The target is a MarR family winged helix-turn-helix transcriptional regulator from Pseudomonadota.

Target sequence: MHELFRLDGSGDQALESGPGASMTTAGAKPGKNQPSDADPMPLDVSMGYLIRRTFRALTDVLEDKLAEHKLSSSMWYFLRLLWEQDGKTQKELSHELGLTQPTTVAAMDNLERRGLIQRKRNVEDRRKINIYLTPAGKALKEEIQPFALQVNEIALRDLTRAEVETLRKLLQSINISVQRYWTDKP

Starting minibinder sequence: MSLAELEKAYKDLQKQFEEWLKKTKENGEEIDEKVFDYYFFRLQDIADRIKFKFGKEALEELLA

All structures and effects described here were computed rather than measured, with each design judged at its predicted binding interface.

The first trial made two edits in the binder's second helix, Phe36Trp and Phe41Leu. Phe36 had packed against the target's Ser74, Met75, Ala106 and Ala107, and Phe41 against Ser73. The pair was predicted to destabilize the complex. Trp36 hydrogen-bonded to Ser74 but left Met75, while Leu41 traded Ser73 for Leu4. The binder's Phe40 also lost the target's Phe78, suggesting that the larger indole may have disturbed neighboring packing. The starting sequence remained the working design.

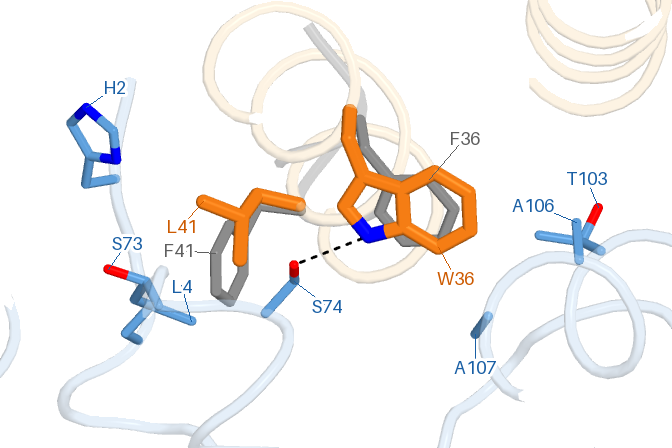
Phe36Trp and Phe41Leu with target residues including Ser73, Ser74 and Ala106; old side chains are gray, new ones orange and the target's residues blue. In every panel, a dashed line is a polar contact in that particular model; the discussion ignores those that don't recur across predictions.

Phe52Arg replaced a ring in the second helix that lay against the target's Val178, Gln179 and Trp182, at a position whose backbone hydrogen-bonded to Gln179. Predicted stability was essentially unchanged, and the edit was not kept. Arg52 retained only the contact with Trp182. Arginine can lie flat against an indole ring, which may have offset the losses.

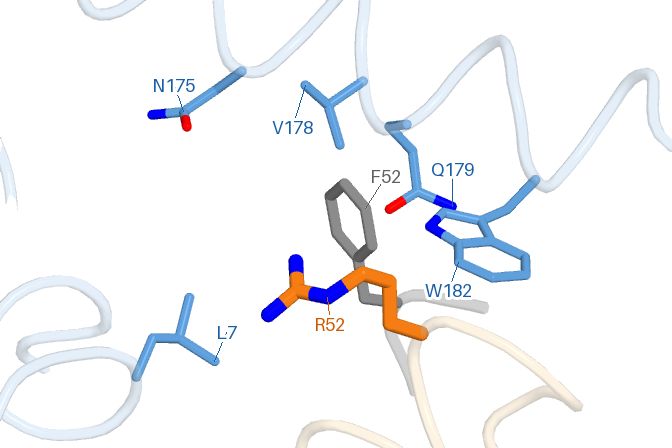
Phe52Arg with the target's Val178, Gln179 and Trp182.

Next came Tyr10Met, Gln14Asp and Asp48Asn. In the first helix, Tyr10 had hydrogen-bonded to the backbone of the target's Gly98 and packed on Thr100, while Gln14 bonded to Thr100 and Thr103. Asp48 had no stable contact. Together, the edits were predicted to destabilize the complex and were discarded. Met10, lacking a hydroxyl, only grazed Gly98, and the shorter Asp14 held Thr100 but not Thr103. Asn48 remained unengaged, so the lost hydrogen bonds were the likely cost.

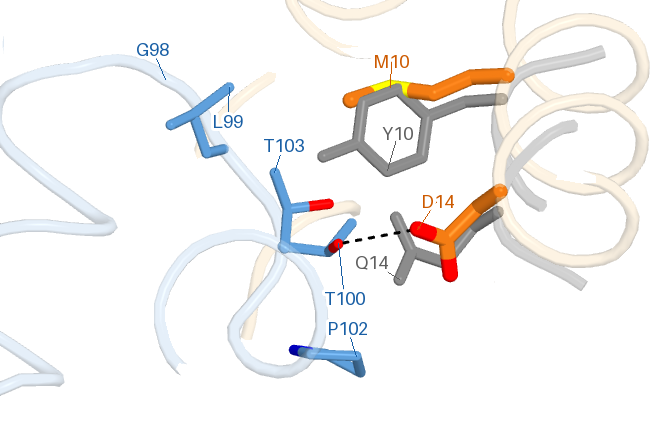
Gln14Asp and Tyr10Met with the target's Gly98, Thr100 and Thr103.

The fourth trial combined Phe17Pro, Phe36Ile and Phe41Val. Phe17, in the first helix, had rested on the target's Thr103, Phe36 on the patch around Met75, and Phe41 on Ser73. The prediction was a less stable complex, and the set was dropped. Pro17 hardly reached the target, Ile36 lost Ser74 and Val41 made no lasting contact. The binder shifted, breaking Gln14's hydrogen bonds. Both smaller side chains and a helix-disrupting proline could have contributed.

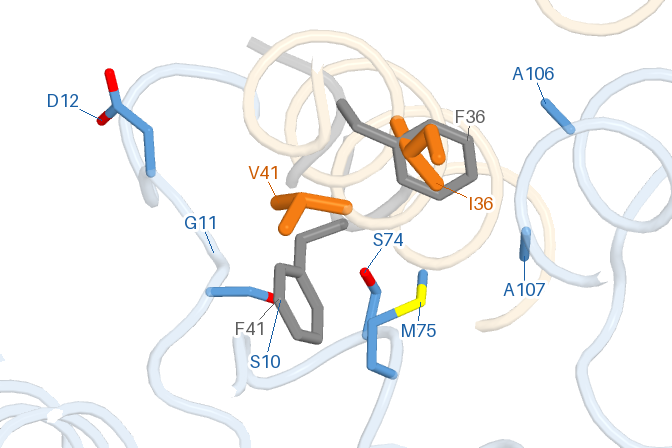
Phe36Ile and Phe41Val with target residues including Ser74, Met75, Ala106 and Ala107.

Gln14Lys and Lys53Phe altered the binder's link to the target's Thr100 and Thr103, and a second-helix residue that packed on Trp182. A large destabilization was predicted, so neither was retained. Phe53 still touched Trp182, but the binder moved and its Phe52 lost that ring. Lys14 lay against Thr100 without hydrogen bonding. As in the aspartate variant, a substitute apparently could not reproduce the reach and bonding of glutamine's amide.

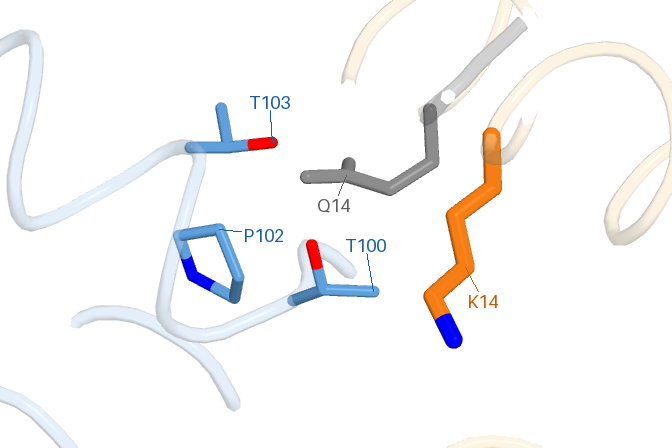
Gln14Lys with the target's Thr100, Pro102 and Thr103.

In the sixth trial, Gln44Arg changed a second-helix residue that hydrogen-bonded to the backbone of the target's Leu97. This edit was predicted to stabilize the complex and entered the working design. Arg44 preserved the bond and added packing against Tyr77, Leu97 and Leu99. Its long side chain probably suited the site by covering nonpolar surface while still offering a donor to the backbone carbonyl.

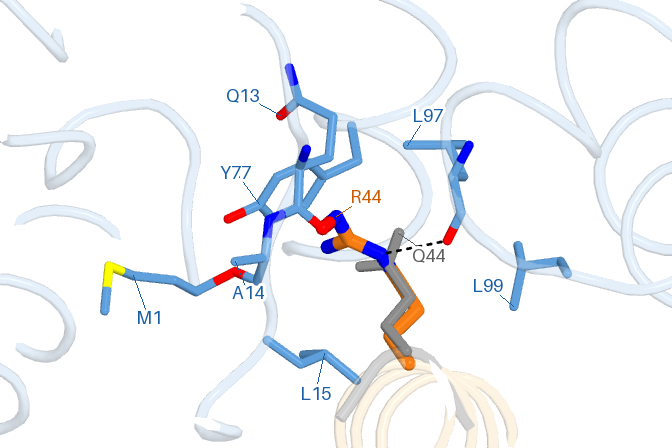
Gln44Arg with target residues including Tyr77, Leu97 and Leu99.

Tyr10Phe, Leu21Lys and Phe41Asn followed. In the working design, Tyr10 bonded to the target's backbone at Gly98 and Thr100, Leu21 in the first helix packed on Ala106, and Phe41 touched Ser73, Ser74 and Tyr77. The combination was predicted to destabilize the complex severely and was abandoned. The binder could not be placed reliably, so no new contacts could be assigned. Removing a hydroxyl while making two hydrophobic positions polar may have weakened several anchors at once.

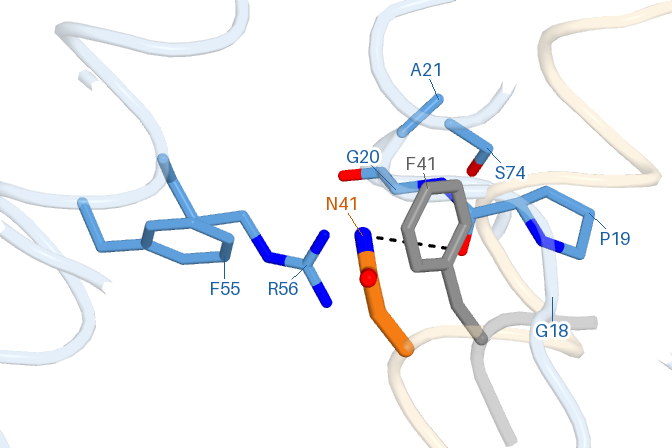
Phe41Asn with target residues including Phe55, Arg56 and Ser74.

The eighth trial paired Glu30Tyr, in the loop after the first helix, with Ala64Asp at the binder's C-terminus. Glu30 had formed a salt bridge with the target's Arg113, whereas Ala64 had no regular partner. The edits were predicted to stabilize the complex, and both were carried forward. Tyr30 packed on Arg113, and Asp64 hydrogen-bonded to His95. Either the ring against arginine or the new terminal bond could have outweighed the lost salt bridge.

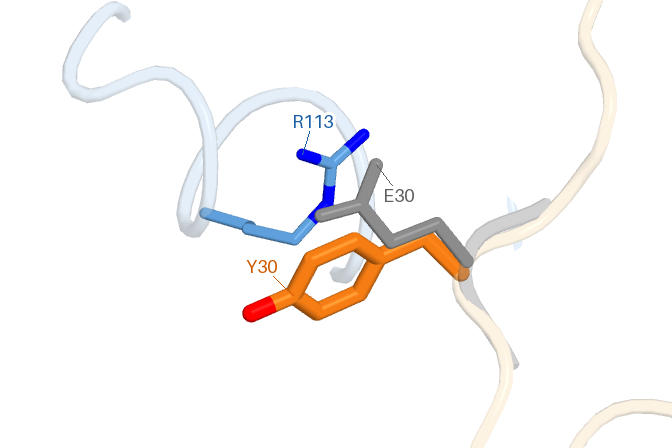
Glu30Tyr with the target's Arg113.

Phe36Ile was then tested alone, replacing the ring that contacted the target's Ser74, Met75, Ala106 and Ala107. Predicted stability fell, and phenylalanine stayed. Ile36 reached only Ala106, and the binder's nearby Tyr30 and Ile31 lost Arg113 and Asn110, respectively. Hydrophobicity alone thus seemed insufficient: a short, branched side chain could not span the patch as the flat ring did.

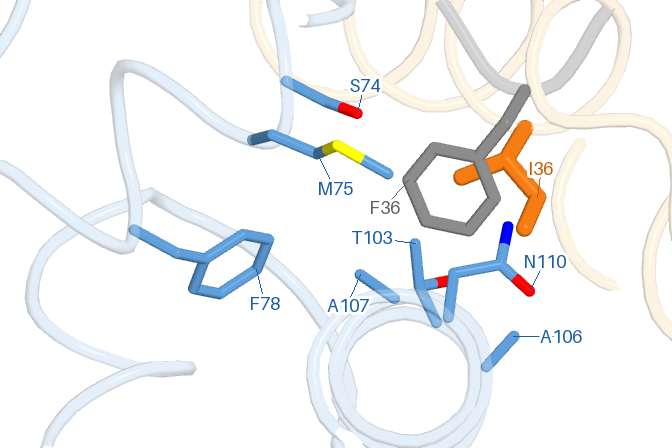
Phe36Ile with target residues including Ser74, Met75, Ala106 and Ala107.

The tenth trial made Glu33Leu and Ala47Lys, both in the second helix. Glu33 had hydrogen-bonded to the target's Ser72 and Asn110 and formed a salt bridge with Arg114; Ala47 sat against Gly98. These edits were predicted to destabilize the complex and were set aside. Leu33 packed on Ser72 and Met75 but could make none of the polar interactions. Lys47 bonded to the Leu97 backbone, while the binder shifted and Tyr10 lost Thr100. Loss of the carboxylate or crowding near Gly98 could have been responsible.

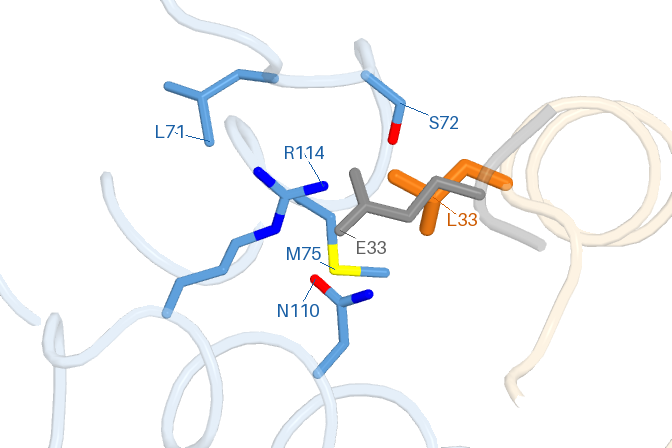
Glu33Leu with the target's Ser72, Met75, Asn110 and Arg114.

Lys34Ile, Phe36Ala and Arg44Phe were introduced together. Lys34 had no persistent contact, Phe36 covered the target's Met75 patch, and Arg44 both packed on Leu97 and bonded to its backbone. The complex was predicted to be strongly destabilized, leaving the working design as it was. Ile34 found no partner, Ala36 merely brushed Asn110, and Phe44 touched Tyr77 and Leu97 without a hydrogen bond. The binder shifted and Glu33 lost Ser72, plausibly because support had been removed from two sites along the same helix.

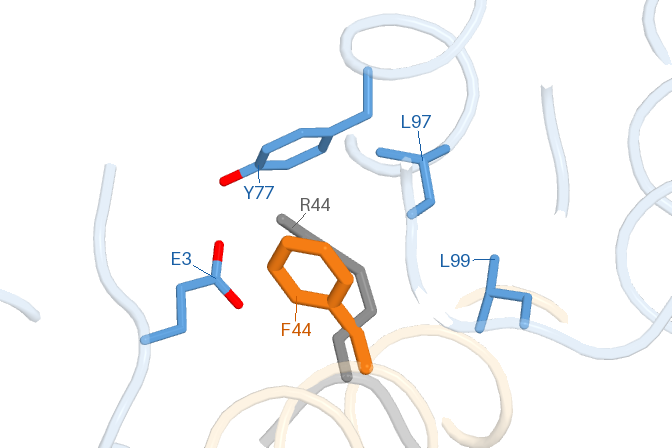
Arg44Phe with target residues including Tyr77, Leu97 and Leu99.

The twelfth trial comprised Tyr30Glu, Ile31Phe and Lys51Asp. In the binder's loop, Tyr30 had packed on the target's Arg113 and Ile31 on Asn110, while Lys51 in the second helix lacked a consistent contact. This set was predicted to stabilize the complex and became the working design. Phe31 covered both Ala106 and Asn110, and Phe36 exchanged Ala106 for Phe78 and Thr103. The restored Glu30 held no stable contact, and Asp51 only skimmed Gln179. Broader aromatic packing was a likely explanation, although the edits were not tested separately.

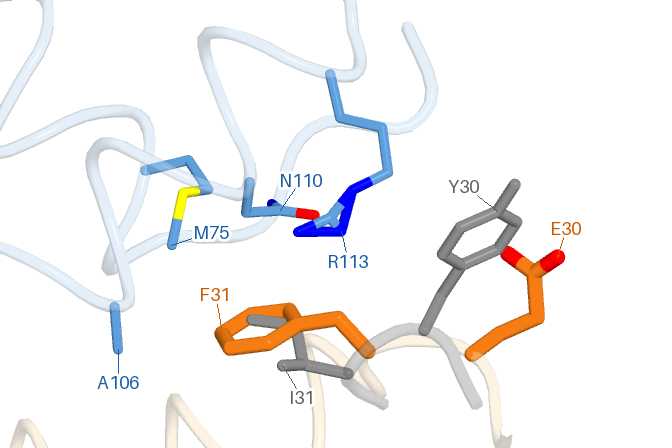
Ile31Phe and Tyr30Glu with the target's Met75, Ala106, Asn110 and Arg113.

Tyr10Lys, Lys53Arg and Lys56Leu came next. Tyr10 had bonded to the target's Gly98 and Thr100, Lys53 rested on Trp182, and Lys56, in the third helix, had no regular contact. Predicted stability dropped sharply, and none was adopted. Arg53 kept Trp182 and Leu56 scarcely met Gln179, but Lys10 disengaged. The binder moved, and Arg44 lost Leu97. Tyrosine may therefore have helped position the binder along this target loop.

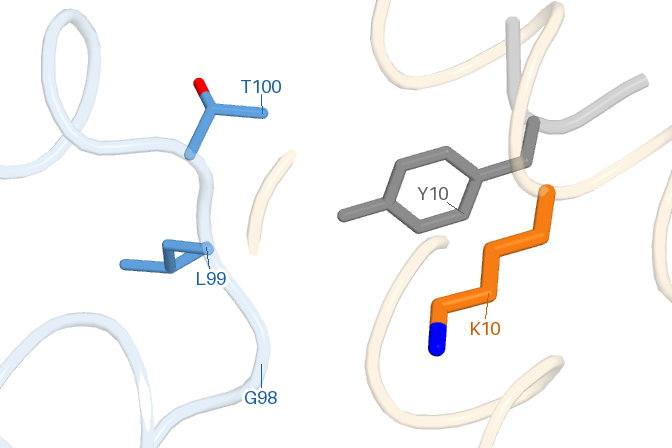
Tyr10Lys with the target's Gly98, Leu99 and Thr100.

The fourteenth trial joined Phe36Asn, Lys56Pro and Leu63Ile. Phe36 had contacted the target's Ser74, Met75, Phe78, Thr103 and Ala107. Lys56 was unengaged, and Leu63, in the third helix, packed on His95, Gly98, Leu99 and Thr100. The edits were predicted to destabilize the complex and were rejected. Asn36 made only a glancing contact with Ser74, Pro56 had no steady partner, and Ile63 lost Thr100. A small polar residue probably left the largely nonpolar patch at Met75 poorly covered.

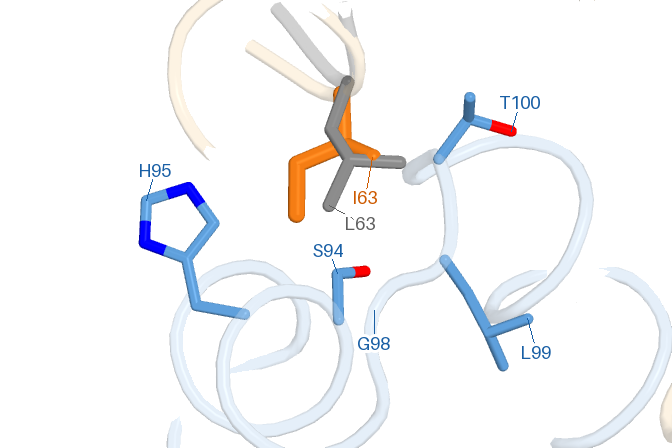
Leu63Ile with the target's His95, Gly98, Leu99 and Thr100.

Tyr10Arg and Leu63Ile changed two binder residues that both touched the target's Gly98 and Thr100. A much less stable complex was predicted, and the pair was not kept. Arg10 bonded to Gly98 but lost Thr100, while Ile63 barely reached Gly98. The binder shifted and Asp64 lost its bond to His95. Since Ile63 had retained most of its packing alongside tyrosine in the preceding trial, its fit may have depended on position 10.

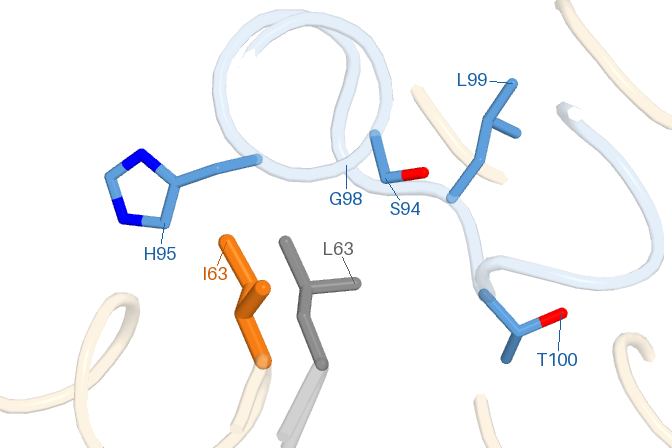
Leu63Ile with target residues including Ser94, His95, Gly98 and Thr100.

The best design came from the twelfth trial. It differed from the start by Ile31Phe, Gln44Arg, Lys51Asp and Ala64Asp, and was predicted to form a far more stable complex, with a confidently modelled interface.

Final sequence: MSLAELEKAYKDLQKQFEEWLKKTKENGEEFDEKVFDYYFFRLRDIADRIDFKFGKEALEELLD

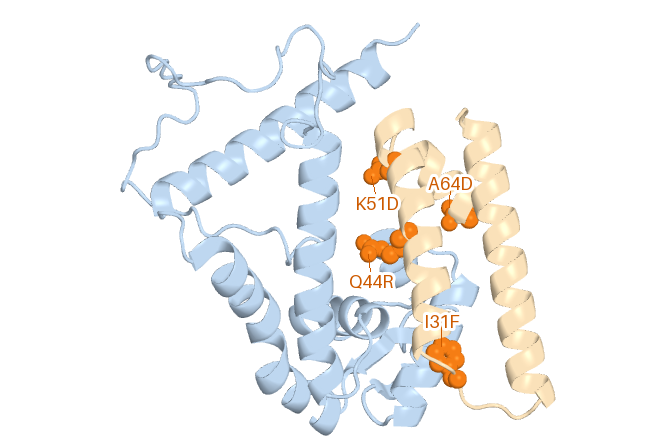
The final complex, with the target pale blue, the binder pale orange and side chains that differ from the start shown as orange spheres.

For this target, the predictions favored phenylalanine at binder position 36, over the target's Met75 and Phe78, and arginine at 44, combining packing near Tyr77 with a backbone bond to Leu97. Single edits supported both choices. Phe40, Phe41 and Phe31 extended the aromatic surface, while Leu21, Ala47 and Leu63 supplied further nonpolar packing. The favored polar contacts ran from Tyr10 and Gln14 to the target's Gly98–Thr103 stretch, from the acidic Glu33 and Asp37 to its Ser72–Ser74 stretch, from Glu33 to Asn110 and Arg114, and from Asp64 to His95. Position 52 tolerated either phenylalanine or arginine against Trp182. The predictions argued against shrinking Phe36 and, on the weaker evidence of combined edits, against enlarging it, replacing Tyr10, Gln14 or Phe41, removing the polar groups at 33 and 44, or putting proline in the helices.